# Binder variants for the DNA repair protein RecO

The target is the DNA repair protein RecO from Verrucomicrobiae.

Target sequence: MNKCQGIIIRRIPLTETSLIVTWCTIEHGILKTVAKGARRPKSPFFGKIDLFFDAEFEIARSKKSDLHSLRDIAIINTRSKIRESYQKTLAASYFVELINKVSEPESPIRSIYELLIRALNFLEKSNPTQRAVLHFEKEITSDLGILDPEKLPVETLSEMYNLPKMRTDLIEFINKQNKGSDS

Starting minibinder sequence: RARRGSRSWRRFRRRLRRFRRRFLRRYARRGPPEERRPTLEEFEAAVDVYEDMWDEEGEDVIDELEE

This is the structural model for those sequences.
Amino acid sequence: MNKCQGIIIRRIPLTETSLIVTWCTIEHGILKTVAKGARRPKSPFFGKIDLFFDAEFEIARSKKSDLHSLRDIAIINTRSKIRESYQKTLAASYFVELINKVSEPESPIRSIYELLIRALNFLEKSNPTQRAVLHFEKEITSDLGILDPEKLPVETLSEMYNLPKMRTDLIEFINKQNKGSDS
Amino acid sequence: RARRGSRSWRRFRRRLRRFRRRFLRRYARRGPPEERRPTLEEFEAAVDVYEDMWDEEGEDVIDELEE
């Protein structure tokens, strides 16, 4: 199992030239990889690693840990439409950060991958709404098996995890846009 | 690929020690990093990845450890 397909949900500097890249994958849960030299302009990875990118990729699996080496990447979809809008980018960022906070490494929860795909496809075509945010939160809470019928999904998630701070900013932005649109 | 014990291998080990030392000093001063930096666990795993890369890429991996 060295060939994978997934969405980039986190990228952080490891060195001046290399990144740690986290993937939400279709069949292998959350995978983490070192992308050696990815920040160098001459790297074969240059321009191929950013949030929300869909890709097929190849890894060399570590024998000691859950951090692997990225060997190759072939972009399927850069999801460039999301980046055209601050509010779409903010919503997509919230969704991927939420997945990062709630998911266990390599736990194969295919429904989370499918949820993210649907959410990002939605954001390519539409501005985020409060309903879309609440729906995403409900689905991920259900997929985790912790949905409580007596609580809002966000309440359940907040009790168990540190929710991304950007949620407040996202909801405020959505509400301002809806208020302006109504006007 | 250069063998273990070679001049380039010793240079690799020296740069790896420096890389680890710089990270641990920062970690000791600041505590656990924010989400945009590796955790201690991620960092230790990354060191293992660089050691594996040496076995496959040899001297090419040394440049990745330079700052």

All structures and binding changes described here come from computer prediction rather than measurement.

## Round 1: Y50R

True or false: with Y50R, the binder no longer binds RecO as well as the starting design, the first baseline.

Prediction: True, it binds less well. In the binder's second helix, Y50 rests against target L14. With arginine there, the binder cannot be placed on the target with confidence. A flexible, charged side chain is probably a poor substitute for an aromatic ring beside leucine. The baseline stays.

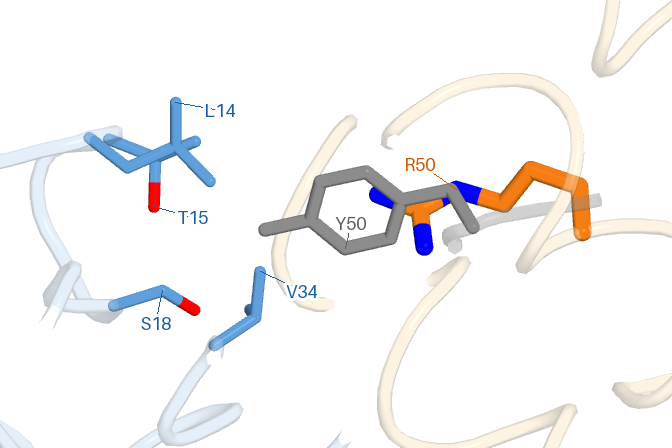
Y50R, laid onto the earlier design's pose near target L14, T15, S18 and V34, with the old side chain gray, the new one orange and target residues blue. The close-ups each come from a single predicted structure, whose polar contacts are dashed; the text counts only contacts that most of the models share.

## Round 2: E42H

How would E42H change the binder's engagement with the target?

Prediction: It weakens engagement. E42, in helix 2, forms salt bridges with target R10 and K32, whereas the histidine variant has no reliable modelled position. Histidine lacks the negative charge that likely suits this basic pair, and E42 is kept.

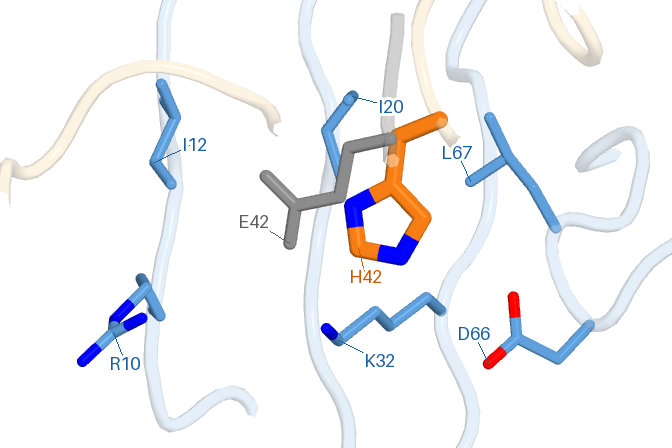
E42H among target residues including R10, I12, I20 and K32.

## Round 3: P38W

Is binding preserved, improved, or reduced following P38W?

Prediction: Reduced. P38, in the loop before helix 2, nestles against target I12 and I20. With tryptophan, the arrangement of the complex becomes uncertain. The large ring may not fit, or the loop may need proline's rigidity. P38 remains.

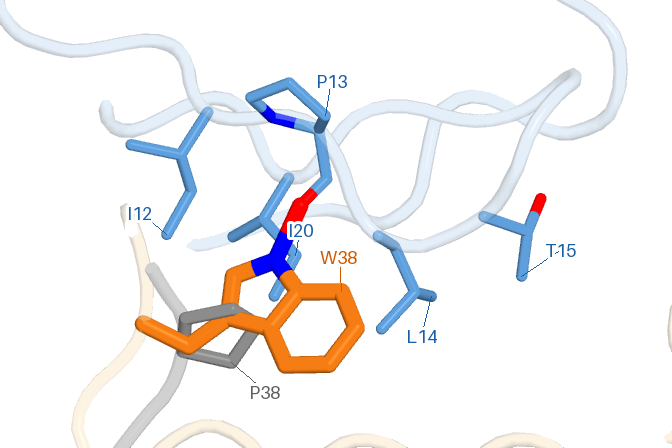
P38W beside target I12, P13, L14, T15 and I20.

## Round 4: R36G

Would the R36G variant bind the target better or worse than the baseline?

Prediction: Far better, and it becomes the baseline. This loop position only grazes target I12 and P13 with either residue. Elsewhere, binder E64 gains a backbone hydrogen bond to target T15 and binder E66 meets the like-charged target E16, while links from binder E35 to target R10 and binder E56 to target R71 disappear. These shifts hardly explain so large a gain; glycine may let the loop bend more favorably.

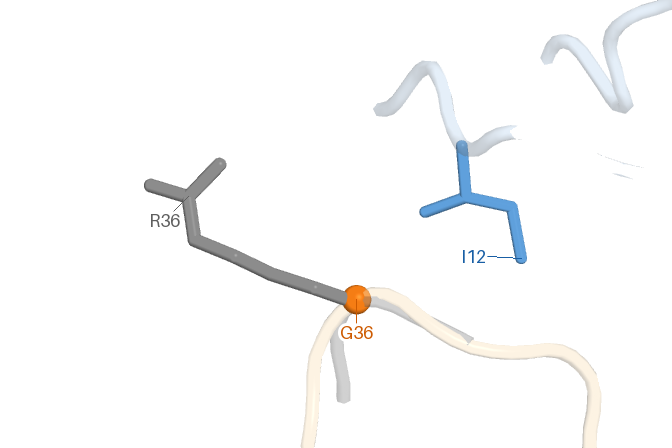
R36G next to target I12.

## Round 5: M53E and E57D

Do M53E and E57D together sacrifice binding strength?

Prediction: No, expected strength is about the same. In helix 2, M53 leans on target K36 and E57 forms a salt bridge with it. The new E53 pairs with target K36 and R71 and hydrogen-bonds to S69, but the shorter D57 holds no lasting contact. Gains and losses may cancel, and neither replacement is carried forward.

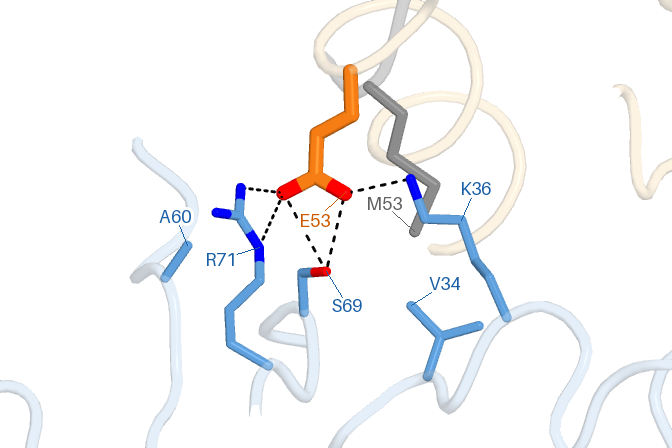
M53E with target V34, K36, A60, S69 and R71.

## Round 6: A46M and E57Y

Do A46M and E57Y make this binder stickier to the target?

Prediction: No, far less sticky. In helix 2, position 46 still touches target L14, while position 57 trades its salt bridge with target K36 for simple packing. Binder F19 and Y50 both lose contact with target L14, suggesting that methionine crowds them out, though either replacement could be responsible. Both are dropped.

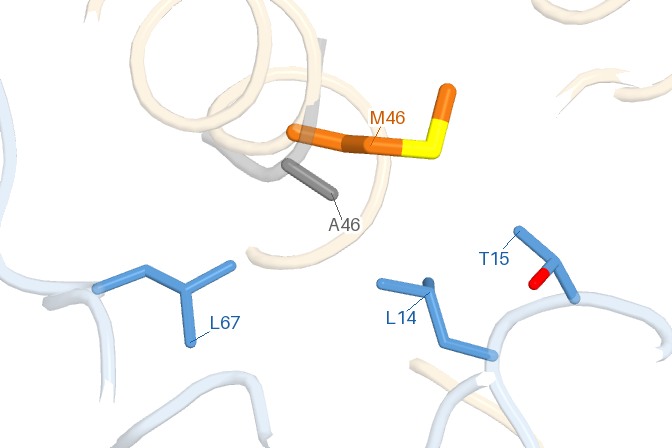
A46M near target L14, T15 and L67.

## Round 7: D52Y

True or false: with D52Y, the binder no longer binds as well as the baseline.

Prediction: True, it binds less well. D52, in helix 2, skims target S62, K63 and K64, while tyrosine only brushes target A60. The salt bridge between binder E51 and target K64 also goes. An acidic side chain may suit this lysine-bearing loop even without close contact, and D52 stays.

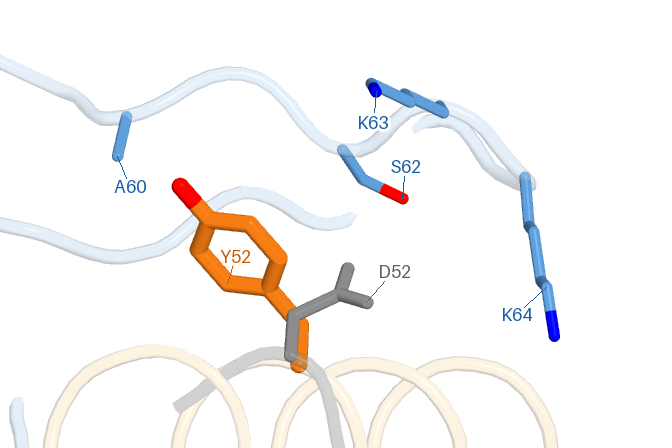
D52Y alongside target A60, S62, K63 and K64.

## Round 8: E51A

How would E51A change engagement with RecO?

Prediction: It weakens engagement. E51, in helix 2, forms a salt bridge with target K64, and the small, neutral alanine finds no steady partner. No other contacts change, so the lost charge pair is the likely cause. The baseline keeps E51.

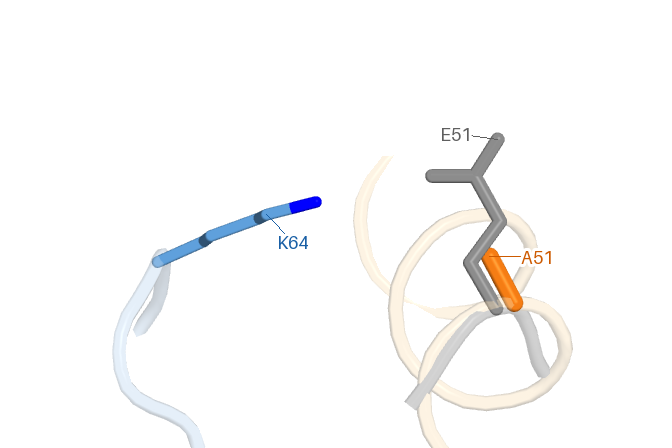
E51A and target K64.

## Round 9: G36Q

Following G36Q, is binding preserved, improved, or reduced?

Prediction: Reduced. Like glycine, glutamine scarcely reaches target I12 and P13 from this loop. Farther away, binder D63 loses a backbone hydrogen bond to target R40, and binder E66 leaves target E16. Since arginine also fares worse here, glycine's backbone freedom seems the relevant property. G36 is retained.

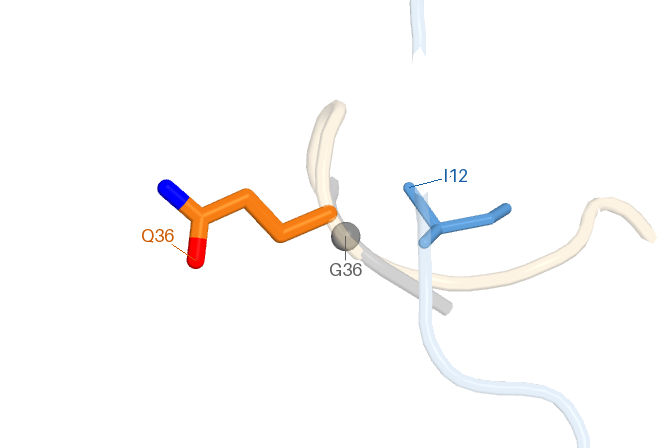
G36Q next to target I12.

## Round 10: R37G

Would the R37G variant bind better or worse than the baseline?

Prediction: Neither; about the same. Both residues make only glancing contact with target R10 and I12 from the loop. Binder E56 regains its salt bridge with target R71, while binder P38 slips off target I20. The arginine side chain appears to add little, and the baseline is unchanged.

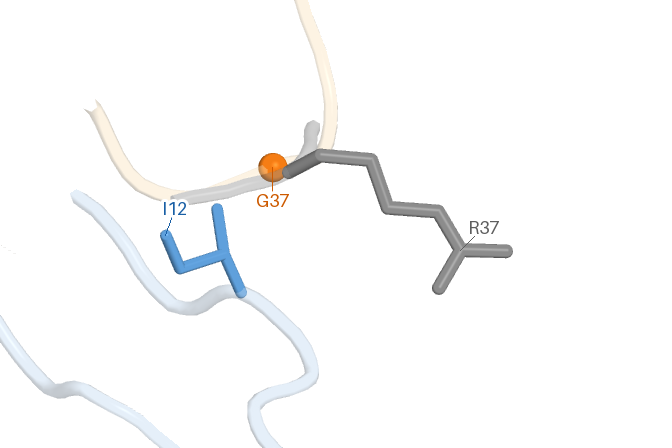
R37G near target I12.

## Round 11: G36T and P38L

Does combining G36T with P38L sacrifice binding strength?

Prediction: Yes, computed strength falls. Where glycine hardly touches, T36 packs against target I12 and P13 and makes a backbone hydrogen bond to R10. L38 keeps proline's contact with target I12 but loses I20. Removing both glycine and proline may disturb the loop's shape more than the new contacts repay, though their effects cannot be separated. Neither replacement is kept.

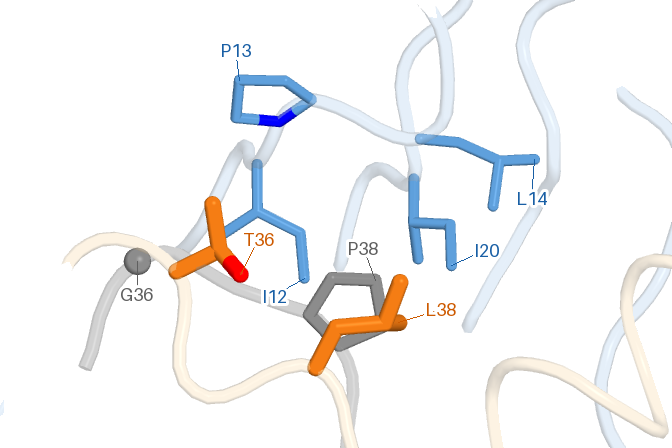
G36T and P38L with target I12, P13, L14 and I20.

## Round 12: V49E and E51Y

Is the binder stickier with V49E and E51Y?

Prediction: No, far less sticky. V49, in helix 2, sits against the hydrophobic target residues V34 and L67, whereas glutamate merely grazes target S62, L67 and S69. Y51 gives up the salt bridge with target K64. Round 8 suggests that this loss matters, and a charge on the nonpolar patch probably adds to the cost. The baseline stands.

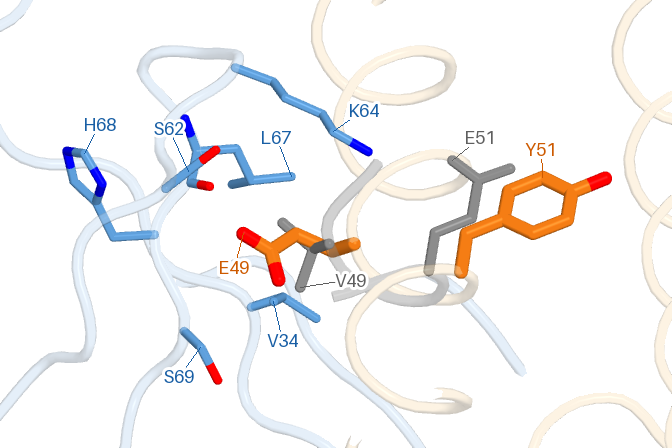
V49E and E51Y among target residues including V34, K64, L67 and S69.

## Round 13: E64D

True or false: with E64D, the binder no longer binds as well as the baseline.

Prediction: False; it binds better, and D64 joins the baseline. In helix 3, aspartate keeps glutamate's hydrogen bonds to target T17 and S18 and its packing against K36, but loses the links to T15, G37 and R40. Binder E56 regains target R71, binder Y50 loses a hydrogen bond to target S18, and binder E66 parts from target E16. A neater fit or less repulsion may help, but the contacts give no clear explanation.

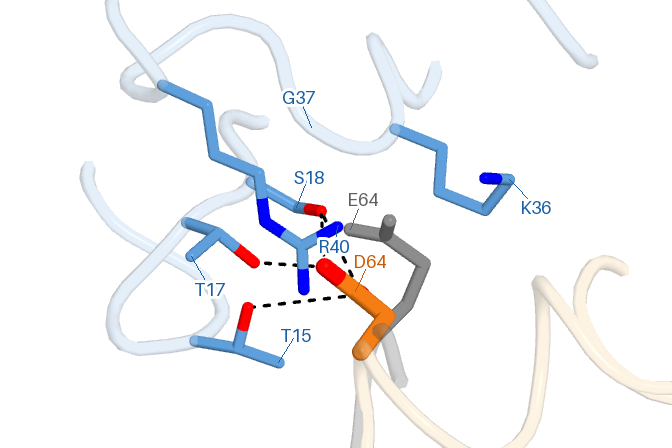
E64D with target T15, T17, S18, K36, G37 and R40.

## Round 14: R37E and E66P

How would R37E and E66P change engagement with the target?

Prediction: They strengthen it, and both enter the baseline. In the loop, R37 only brushes target R10 and I12, while E37 makes a backbone hydrogen bond to R10. Near the binder's end, position 66 has no steady contact before or after. Binder D64 also gains a backbone hydrogen bond to target T15. Reversing the charge near target R10 plausibly helps, but neither replacement is tested alone.

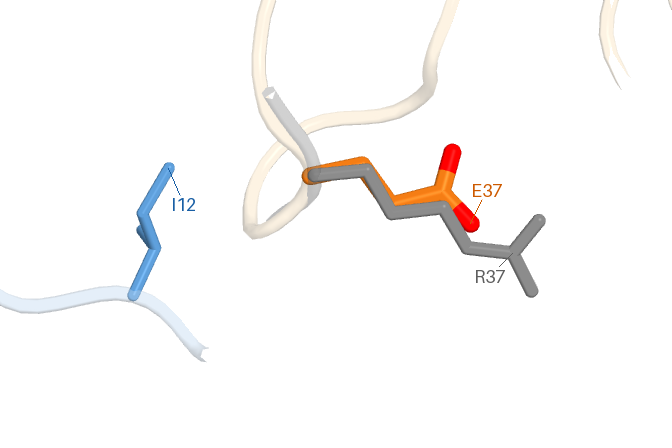
R37E beside target I12.

## Round 15: E56Y

Is binding preserved, improved, or reduced after E56Y?

Prediction: Preserved. E56, in helix 2, forms a salt bridge with target R71, while tyrosine lightly touches target A60 and R71. Binder D64 picks up a hydrogen bond to the backbone of target G37. The salt bridge seems dispensable, but with no clear gain, E56 stays.

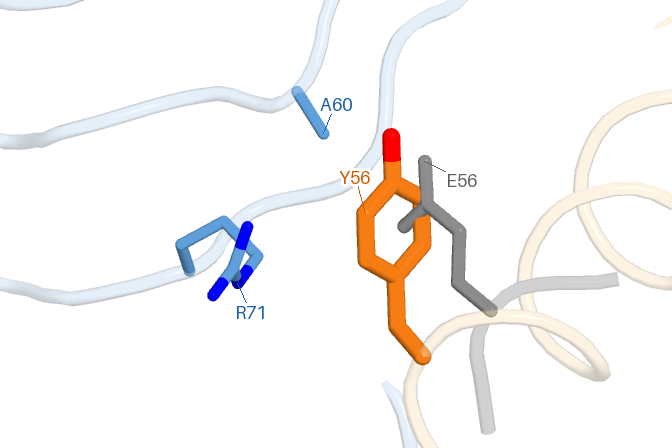
E56Y near target A60 and R71.

## Round 16: F19I

Would the F19I variant bind RecO better or worse than the baseline?

Prediction: Worse. F19 reaches from helix 1 to lie against target L14 and T15, and isoleucine makes no lasting contact. Although also hydrophobic, it probably lacks the ring's reach and broad face. F19 is kept.

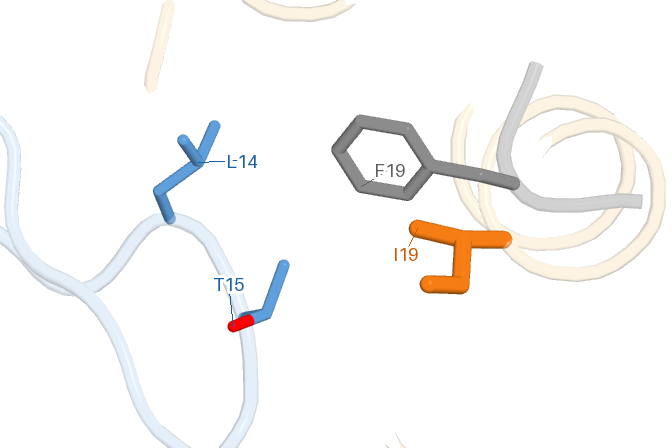
F19I with target L14 and T15.

## Round 17: P38L and A46L

Do P38L and A46L sacrifice binding strength?

Prediction: Yes, modelled strength drops sharply. In the loop, L38 adds target L14 to proline's contacts with I12 and I20. In helix 2, L46 touches target L14 as alanine does. The contacts alone do not explain the loss; crowding around that leucine or an altered loop shape might. Neither replacement is adopted.

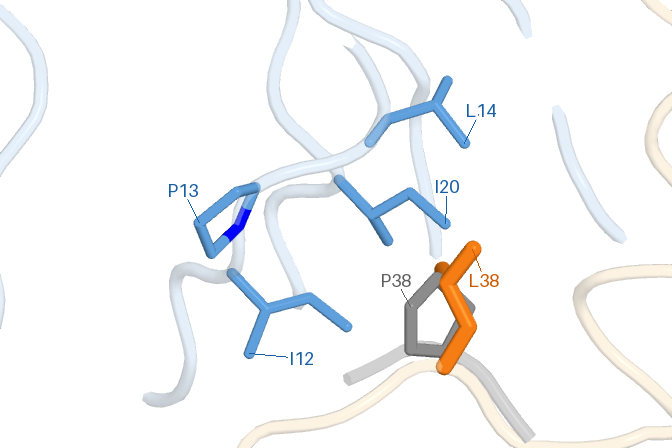
P38L beside target I12, P13, L14 and I20.

## Which design comes out best?

The best design carries R36G, R37E, E64D and E66P. It is predicted to bind far better than the start, with a confidently modelled interface.

Final sequence: RARRGSRSWRRFRRRLRRFRRRFLRRYARRGPPEEGEPTLEEFEAAVDVYEDMWDEEGEDVIDDLPE

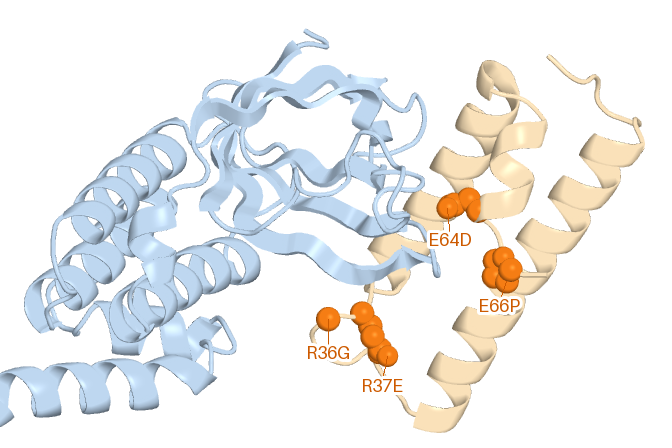
The whole final complex, with the target pale blue, the binder pale orange and side chains that differ from the start as orange spheres.

## What does RecO want from a binder?

The predictions favor a closely fitted hydrophobic center. Aromatic binder residues F19 and Y50 and the small A46 gather around target L14, binder P38 meets target I12 and I20, and binder V49 covers target V34 and L67.

Around that center, they favor acidic side chains facing basic ones: binder E42 by target R10 and K32, and binder E51 and D52 near target K64. Aspartate outperforms glutamate at binder position 64, beside target T17 and S18. The binder's loop does best with glycine at 36, and E37 is favored in combination with P66. Binder position 56 tolerates tyrosine, and positions 53 and 57 tolerate a paired acidic change.

The predictions argue against removing the rings at binder positions 19 and 50, the negative charges at 42, 51 and 52, or the loop's G36 and P38. Bulk at 46 and charge at 49 also look best avoided: they accompany the largest predicted losses, although always alongside a second replacement.